The binder covers a face of Ly-6/neurotoxin-like protein 1, a human protein, where strands and their flanking loops present hydroxyl groups, positive charges and patches of nonpolar side chains. It is a helical minibinder of 90 residues.

Target sequence: LDCHVCAYNGDNCFNPMRCPAMVAYCMTTRTYYTPTRMKVSKSCVPRCFETVYDGYSKHASTTSCCQYDLC

Starting binder: SPSRLAAMLDAALDQVAPPSLVALARQAIKEGDVEVAERLLSALRRALRRMIRDVQQGGASEEEEEDVEDMKEMYEEVARDFRELRRRQG

Here is the predicted structure of the unmutated complex.
């Protein structure tokens, strides 16, 4: 499985990497650091879940999952 | 061997983007999985230390400095939730 891996590249995440053998998912995480500042991260992850976290802090986030190359 | 498998997992987690580590750690805490949550927090702490080191070496943009401060806040929030989980299970 190949995924894009980038910490804070927003809409422009293009960094293909081969996932380690124990890792079966590509995860996209959208994080709202402030009301006006959202960042997109992509990673290889060993497990993946689709959630919405809207904690009472300023760090609300969502996750999404896929299992095909460079998704 | 268990120690080799653990070392492979830690190496894989060190390749995960820090915001994704936060999401994974929050889920492990919600599920009550102390061992998984602890390992994820350790990886997040290592990532935060790398981020801080990179900013301290100079040349960091204002945005990069904000990213470090935001991640520090998220780490502190998750670490607090983890300590509460351990207290309830200890």
């Amino acid at each position: 499985l190949d995924c894009h891996v980038c910490a804070y590249n927003g809409d422009n995440c293009f960094n293909p990497m081969r996932c380690p053998a124990m890792v079966a998912y590509c995860m996209t995480t959208r994080t709202y650091y402030t009301p006006t500042r959202m960042k997109v991260s992509k990673s290889c992850v060993p497990r993946c879940f689709e959630t919405v976290y809207d904690g009472y802090s300023k760090h609300a986030s969502t996750t999404s999952c896929c299992q095909y190359d460079l998704c | 061997s268990p120690s080799r498998l653990a070392a492979m997992l830690d190496a894989a987690l060190d390749q995960v983007a820090p915001p994704s580590l936060v999401a994974l750690a929050r889920q492990a805490i919600k599920e009550g999985d102390v061992e998984v949550a602890e390992r994820l927090l350790s990886a997040l702490r290592r990532a935060l230390r790398r981020m801080i080191r990179d900013v301290q070496q100079g040349g960091a943009s204002e945005e990069e400095e904000e990213d470090v401060e935001d991640m520090k806040e998220m780490y502190e929030e998750v670490a607090r939730d983890f300590r509460e989980l351990r207290r309830r299970q200890g």

However plausible they seem, the structures and binding effects described here are all computed predictions, not measurements.

## Candidate 1: position 19

Would changing the starting binder's proline 19 to glutamate, in helix 2, be expected to raise or lower binding?

Result: Raise it, most likely. Proline rests against target Tyr8 and Ser41. Glutamate lies against target Thr31 and Tyr33 and hydrogen-bonds to Tyr33 and Ser41, so the gain plausibly comes from giving those hydroxyls a partner. This becomes the working design.

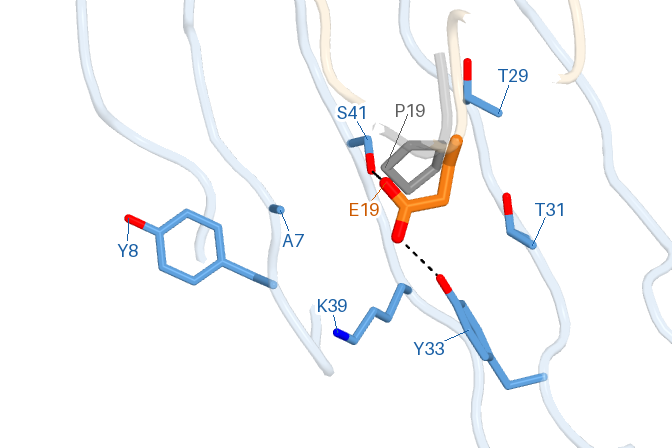
Proline 19 (gray) to glutamate (orange), with target residues including Tyr8, Tyr33 and Ser41 in blue. These views use one predicted model apiece and draw its polar contacts as dashes; only those that persist from model to model count as bonds in the text.

## Candidate 2: position 23

Is the working design improved by changing alanine 23 to leucine, in helix 2?

Result: It appears not; predicted binding stays about the same. Alanine only grazes the target, while leucine reaches target Tyr53, Ser61 and Thr63. The added contact brings no evident benefit, and alanine stays.

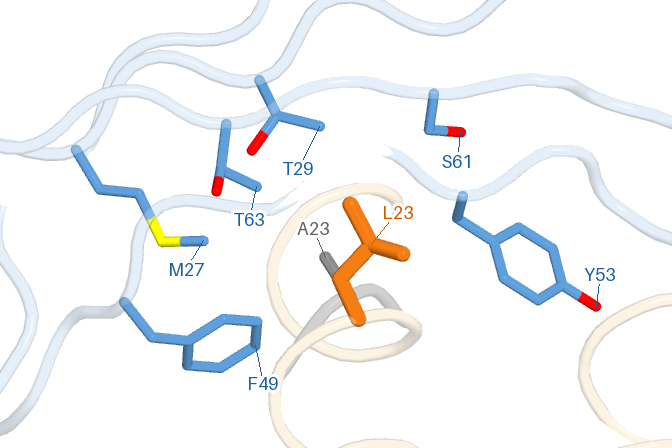
Alanine 23 to leucine, with target Tyr53, Ser61 and Thr63.

## Candidate 3: position 71

Suppose we change methionine 71 to isoleucine, in helix 4. Which way would binding move?

Result: Downward, the prediction says. Both side chains merely brush target Tyr33, so their own contacts do not explain the loss. Nearby, binder Asp67 loses contact with Tyr33, perhaps because the branched isoleucine shifts the helix. Methionine stays.

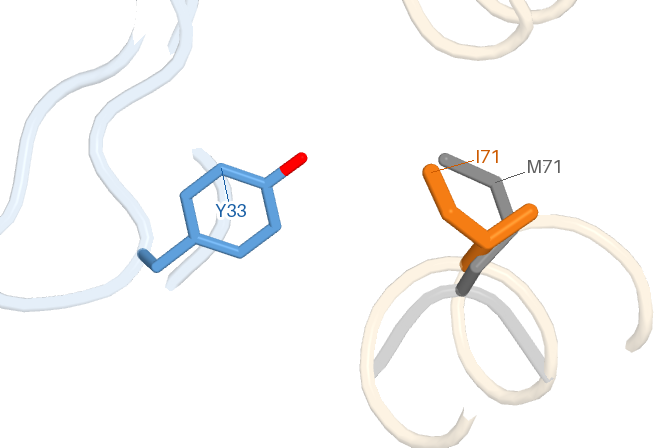
Methionine 71 to isoleucine, with target Tyr33.

## Candidate 4: position 74

Can we change methionine 74 to valine, in helix 4, without worrying about losing binding?

Result: No, binding is predicted to drop. Methionine spans target Thr31, Tyr33 and His59, whereas valine touches only His59. It is probably too short to fill this space, and we keep methionine.

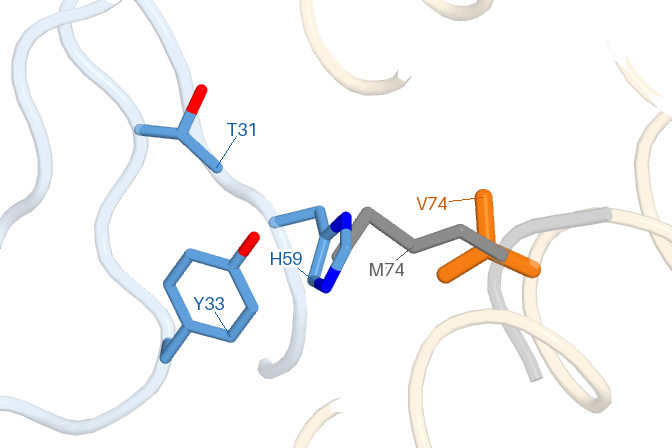
Methionine 74 to valine, with target Thr31, Tyr33 and His59.

## Candidate 5: position 24

True or false: changing leucine 24 to methionine, in helix 2, would beat the working design.

Result: False, it is expected to bind less well. Both residues sit against target Met27, Val45 and Phe49, so the contacts offer no clear explanation. The more flexible methionine may cost more to hold still. Leucine remains.

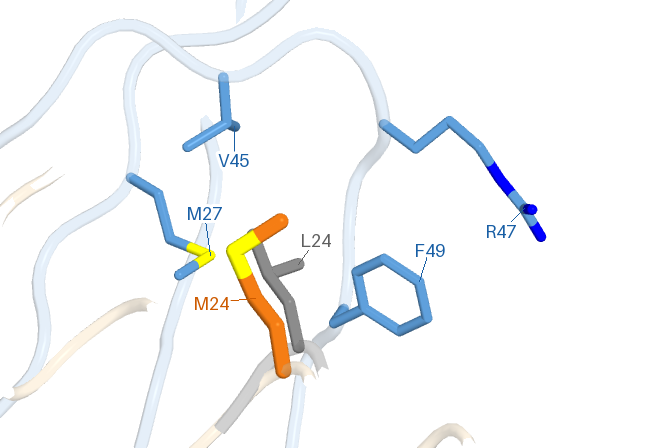
Leucine 24 to methionine, with target Met27, Val45 and Phe49.

## Candidate 6: position 20

Should we expect changing serine 20 to histidine, in helix 2, to raise or lower binding?

Result: Lower it, and by a large predicted margin. Serine hydrogen-bonds to target Thr29. With histidine, the binder cannot be placed reliably, so there are no new contacts to inspect. A ring may simply not fit where the small hydroxyl does. Serine stays.

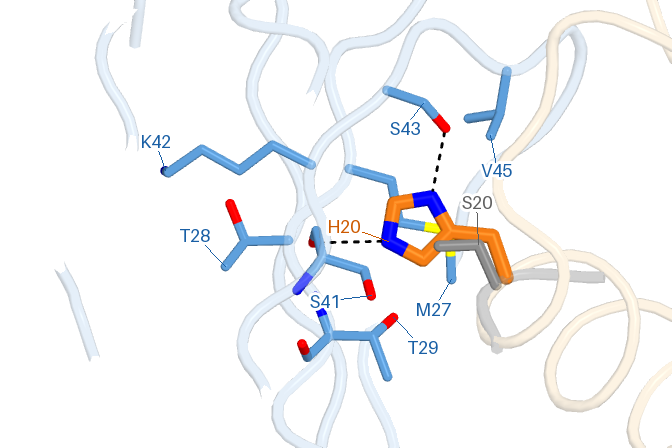
Serine 20 to histidine, with target Met27, Thr29 and Ser43.

## Candidate 7: positions 15 and 17

Is the binder improved by changing glutamine 15 to phenylalanine, in helix 1, and alanine 17 to lysine, in the following loop?

Result: It appears so; predicted binding rises. Position 15 skims target Pro20 before and Val5 afterward. Lysine keeps alanine's backbone hydrogen bond to target Ser43 and adds contact with Val5, Cys6 and Ser41. Its long chain may help, but neither replacement is tested alone, so the credit belongs to the pair. Both enter the working design.

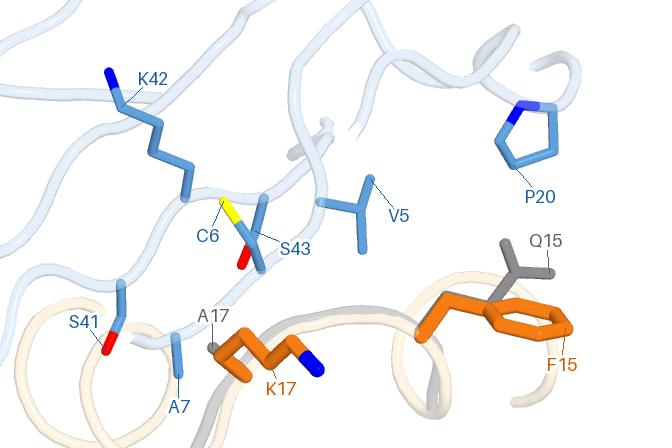
Glutamine 15 to phenylalanine and alanine 17 to lysine, with target Val5, Cys6, Pro20 and Ser43.

## Candidate 8: positions 19 and 72

Imagine changing glutamate 19 to proline, along with lysine 72 to arginine in helix 4. Where would binding go?

Result: Far downward, as modelled. Proline meets target Tyr8, Thr29 and Ser41, but forfeits glutamate's hydrogen bonds and the salt bridge it now makes with target Lys39. Neither residue at 72 holds a lasting target contact. Together with candidate 1, this points to position 19 as the likelier cause. Neither replacement is kept.

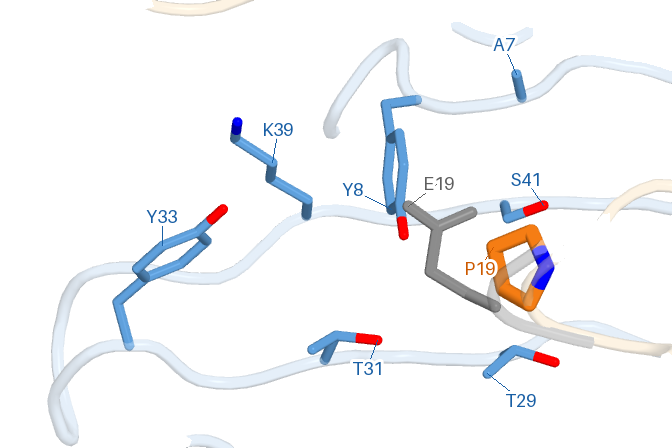
Glutamate 19 to proline, with target Tyr33, Lys39 and Ser41.

## Candidate 9: positions 19 and 67

Could we safely order a version changing glutamate 19 to glutamine and, in helix 4, aspartate 67 to lysine?

Result: No, expected binding falls steeply. Glutamine hydrogen-bonds to target Ser41 and the Ala7 backbone, but loses Tyr33 and Lys39. Lysine touches target Tyr8, giving up aspartate's salt bridges with Arg37 and Lys39. Removing two negative charges and adding a positive one probably suits this basic patch poorly, though we cannot divide the blame. Both are discarded.

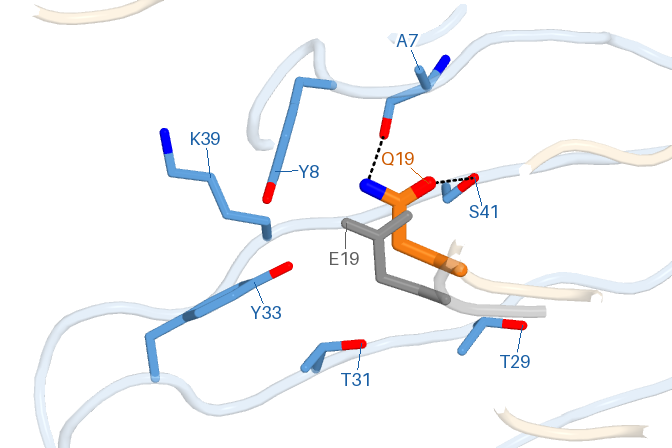
Glutamate 19 to glutamine, with target Ala7, Tyr33, Lys39 and Ser41.

## Candidate 10: position 31

True or false: changing glutamate 31 to tyrosine, in helix 2, would outperform the working design.

Result: False, the two are predicted to roughly tie. Glutamate hardly reaches target Arg47, and tyrosine finds no consistent partner, suggesting a peripheral position. Glutamate stays.

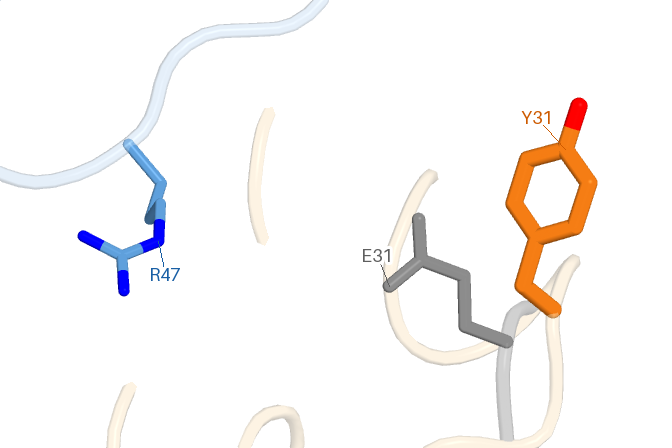
Glutamate 31 to tyrosine, with target Arg47.

## Candidate 11: position 63

Would changing glutamate 63 to aspartate, in helix 4, raise or lower binding?

Result: Neither; computed binding is about unchanged. The shorter acid loses a hydrogen bond to target Asn9 but keeps the salt bridge with Arg37, so that hydrogen bond seems dispensable. The working design retains glutamate.

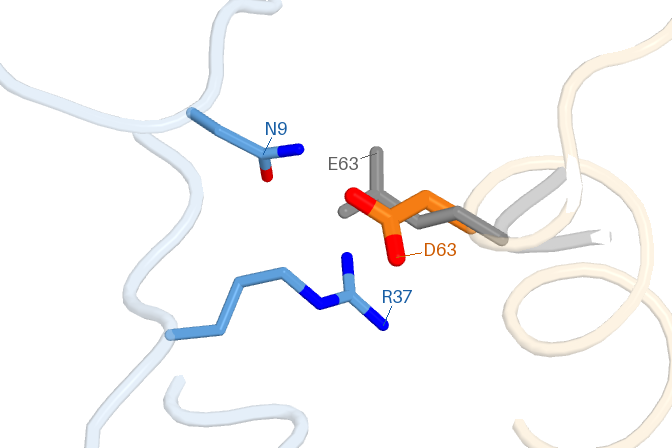
Glutamate 63 to aspartate, with target Asn9 and Arg37.

## Candidate 12: positions 19 and 26

Does the binder improve on changing glutamate 19 to glutamine and arginine 26 to tyrosine, both in helix 2?

Result: It appears not; predicted binding is far worse. In the working design, Glu19 engages target Tyr33, Lys39 and Ser41, and Arg26 leans on target Tyr53. The candidate yields no trustworthy bound arrangement. Losing the charge at 19 would fit earlier results, but the tyrosine may also contribute. Neither goes forward.

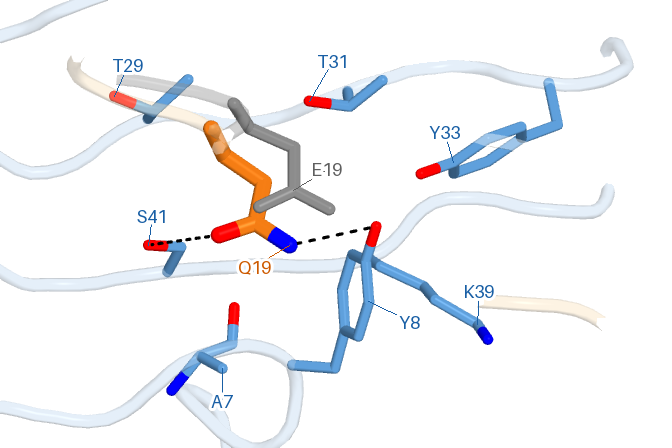
Glutamate 19 to glutamine, with target Thr31, Tyr33, Lys39 and Ser41.

## Candidate 13: position 12

If we change alanine 12 to isoleucine, in helix 1, which direction would binding take?

Result: Upward, by prediction. Alanine scarcely meets target Pro20 and Val23, while isoleucine settles against Pro20 and Met22. Covering this nonpolar loop apparently outweighs the contacts that binder Leu13 and Leu24 lose with target Pro46 and Val45, respectively. Isoleucine joins the working design.

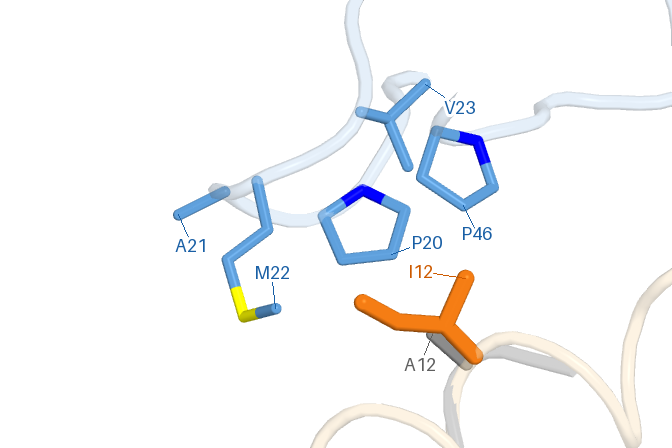
Alanine 12 to isoleucine, with target Pro20, Met22 and Val23.

## Candidate 14: position 24

Can we change leucine 24 to phenylalanine, in helix 2, without fear of losing binding?

Result: No, a large drop is predicted. Phenylalanine keeps leucine's contacts with target Met27 and Phe49 and adds Val45 and Arg47. However, binder Ile12 loses target Pro20, and binder Val16 loses target Ser43, so the bulky ring may push the binder out of position. Leucine stays.

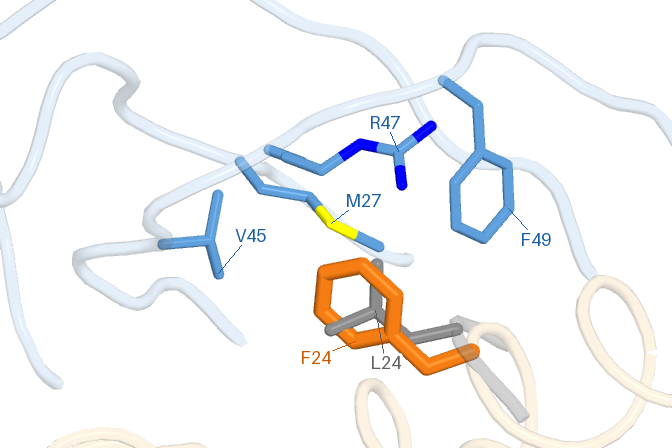
Leucine 24 to phenylalanine, with target Met27, Val45, Arg47 and Phe49.

## What the target wants

The best design overall is candidate 13, predicted to bind far better than the start, with a confidently modelled interface. It carries alanine 12 to isoleucine, glutamine 15 to phenylalanine, alanine 17 to lysine and proline 19 to glutamate.

Final binder: SPSRLAAMLDAILDFVKPESLVALARQAIKEGDVEVAERLLSALRRALRRMIRDVQQGGASEEEEEDVEDMKEMYEEVARDFRELRRRQG

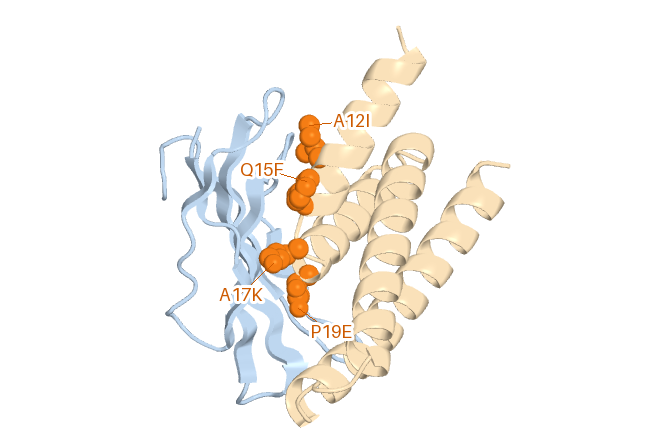
The final complex, with the target pale blue, the binder pale orange and the changed side chains as orange spheres.

On the target's strands, the predictions favor acids facing hydroxyls and positive charges: binder Glu19 against target Tyr33, Lys39 and Ser41, and probably binder Asp67 against target Arg37 and Lys39. They also favor a small hydrogen-bonding serine at 20, a long methionine at 74, and Phe15 with Lys17 as a pair.

On the nonpolar patches, they favor medium-sized aliphatic side chains: binder Ile12 on target Pro20 and Met22, and binder Leu24 on target Met27 and Phe49.

They disfavor losing the acid at 19, histidine at 20, methionine or phenylalanine at 24, isoleucine at 71 and valine at 74. The replacements tried at 23, 31 and 63 make little predicted difference. As positions 23 and 24 suggest, touching more of the target is not enough to make a better design.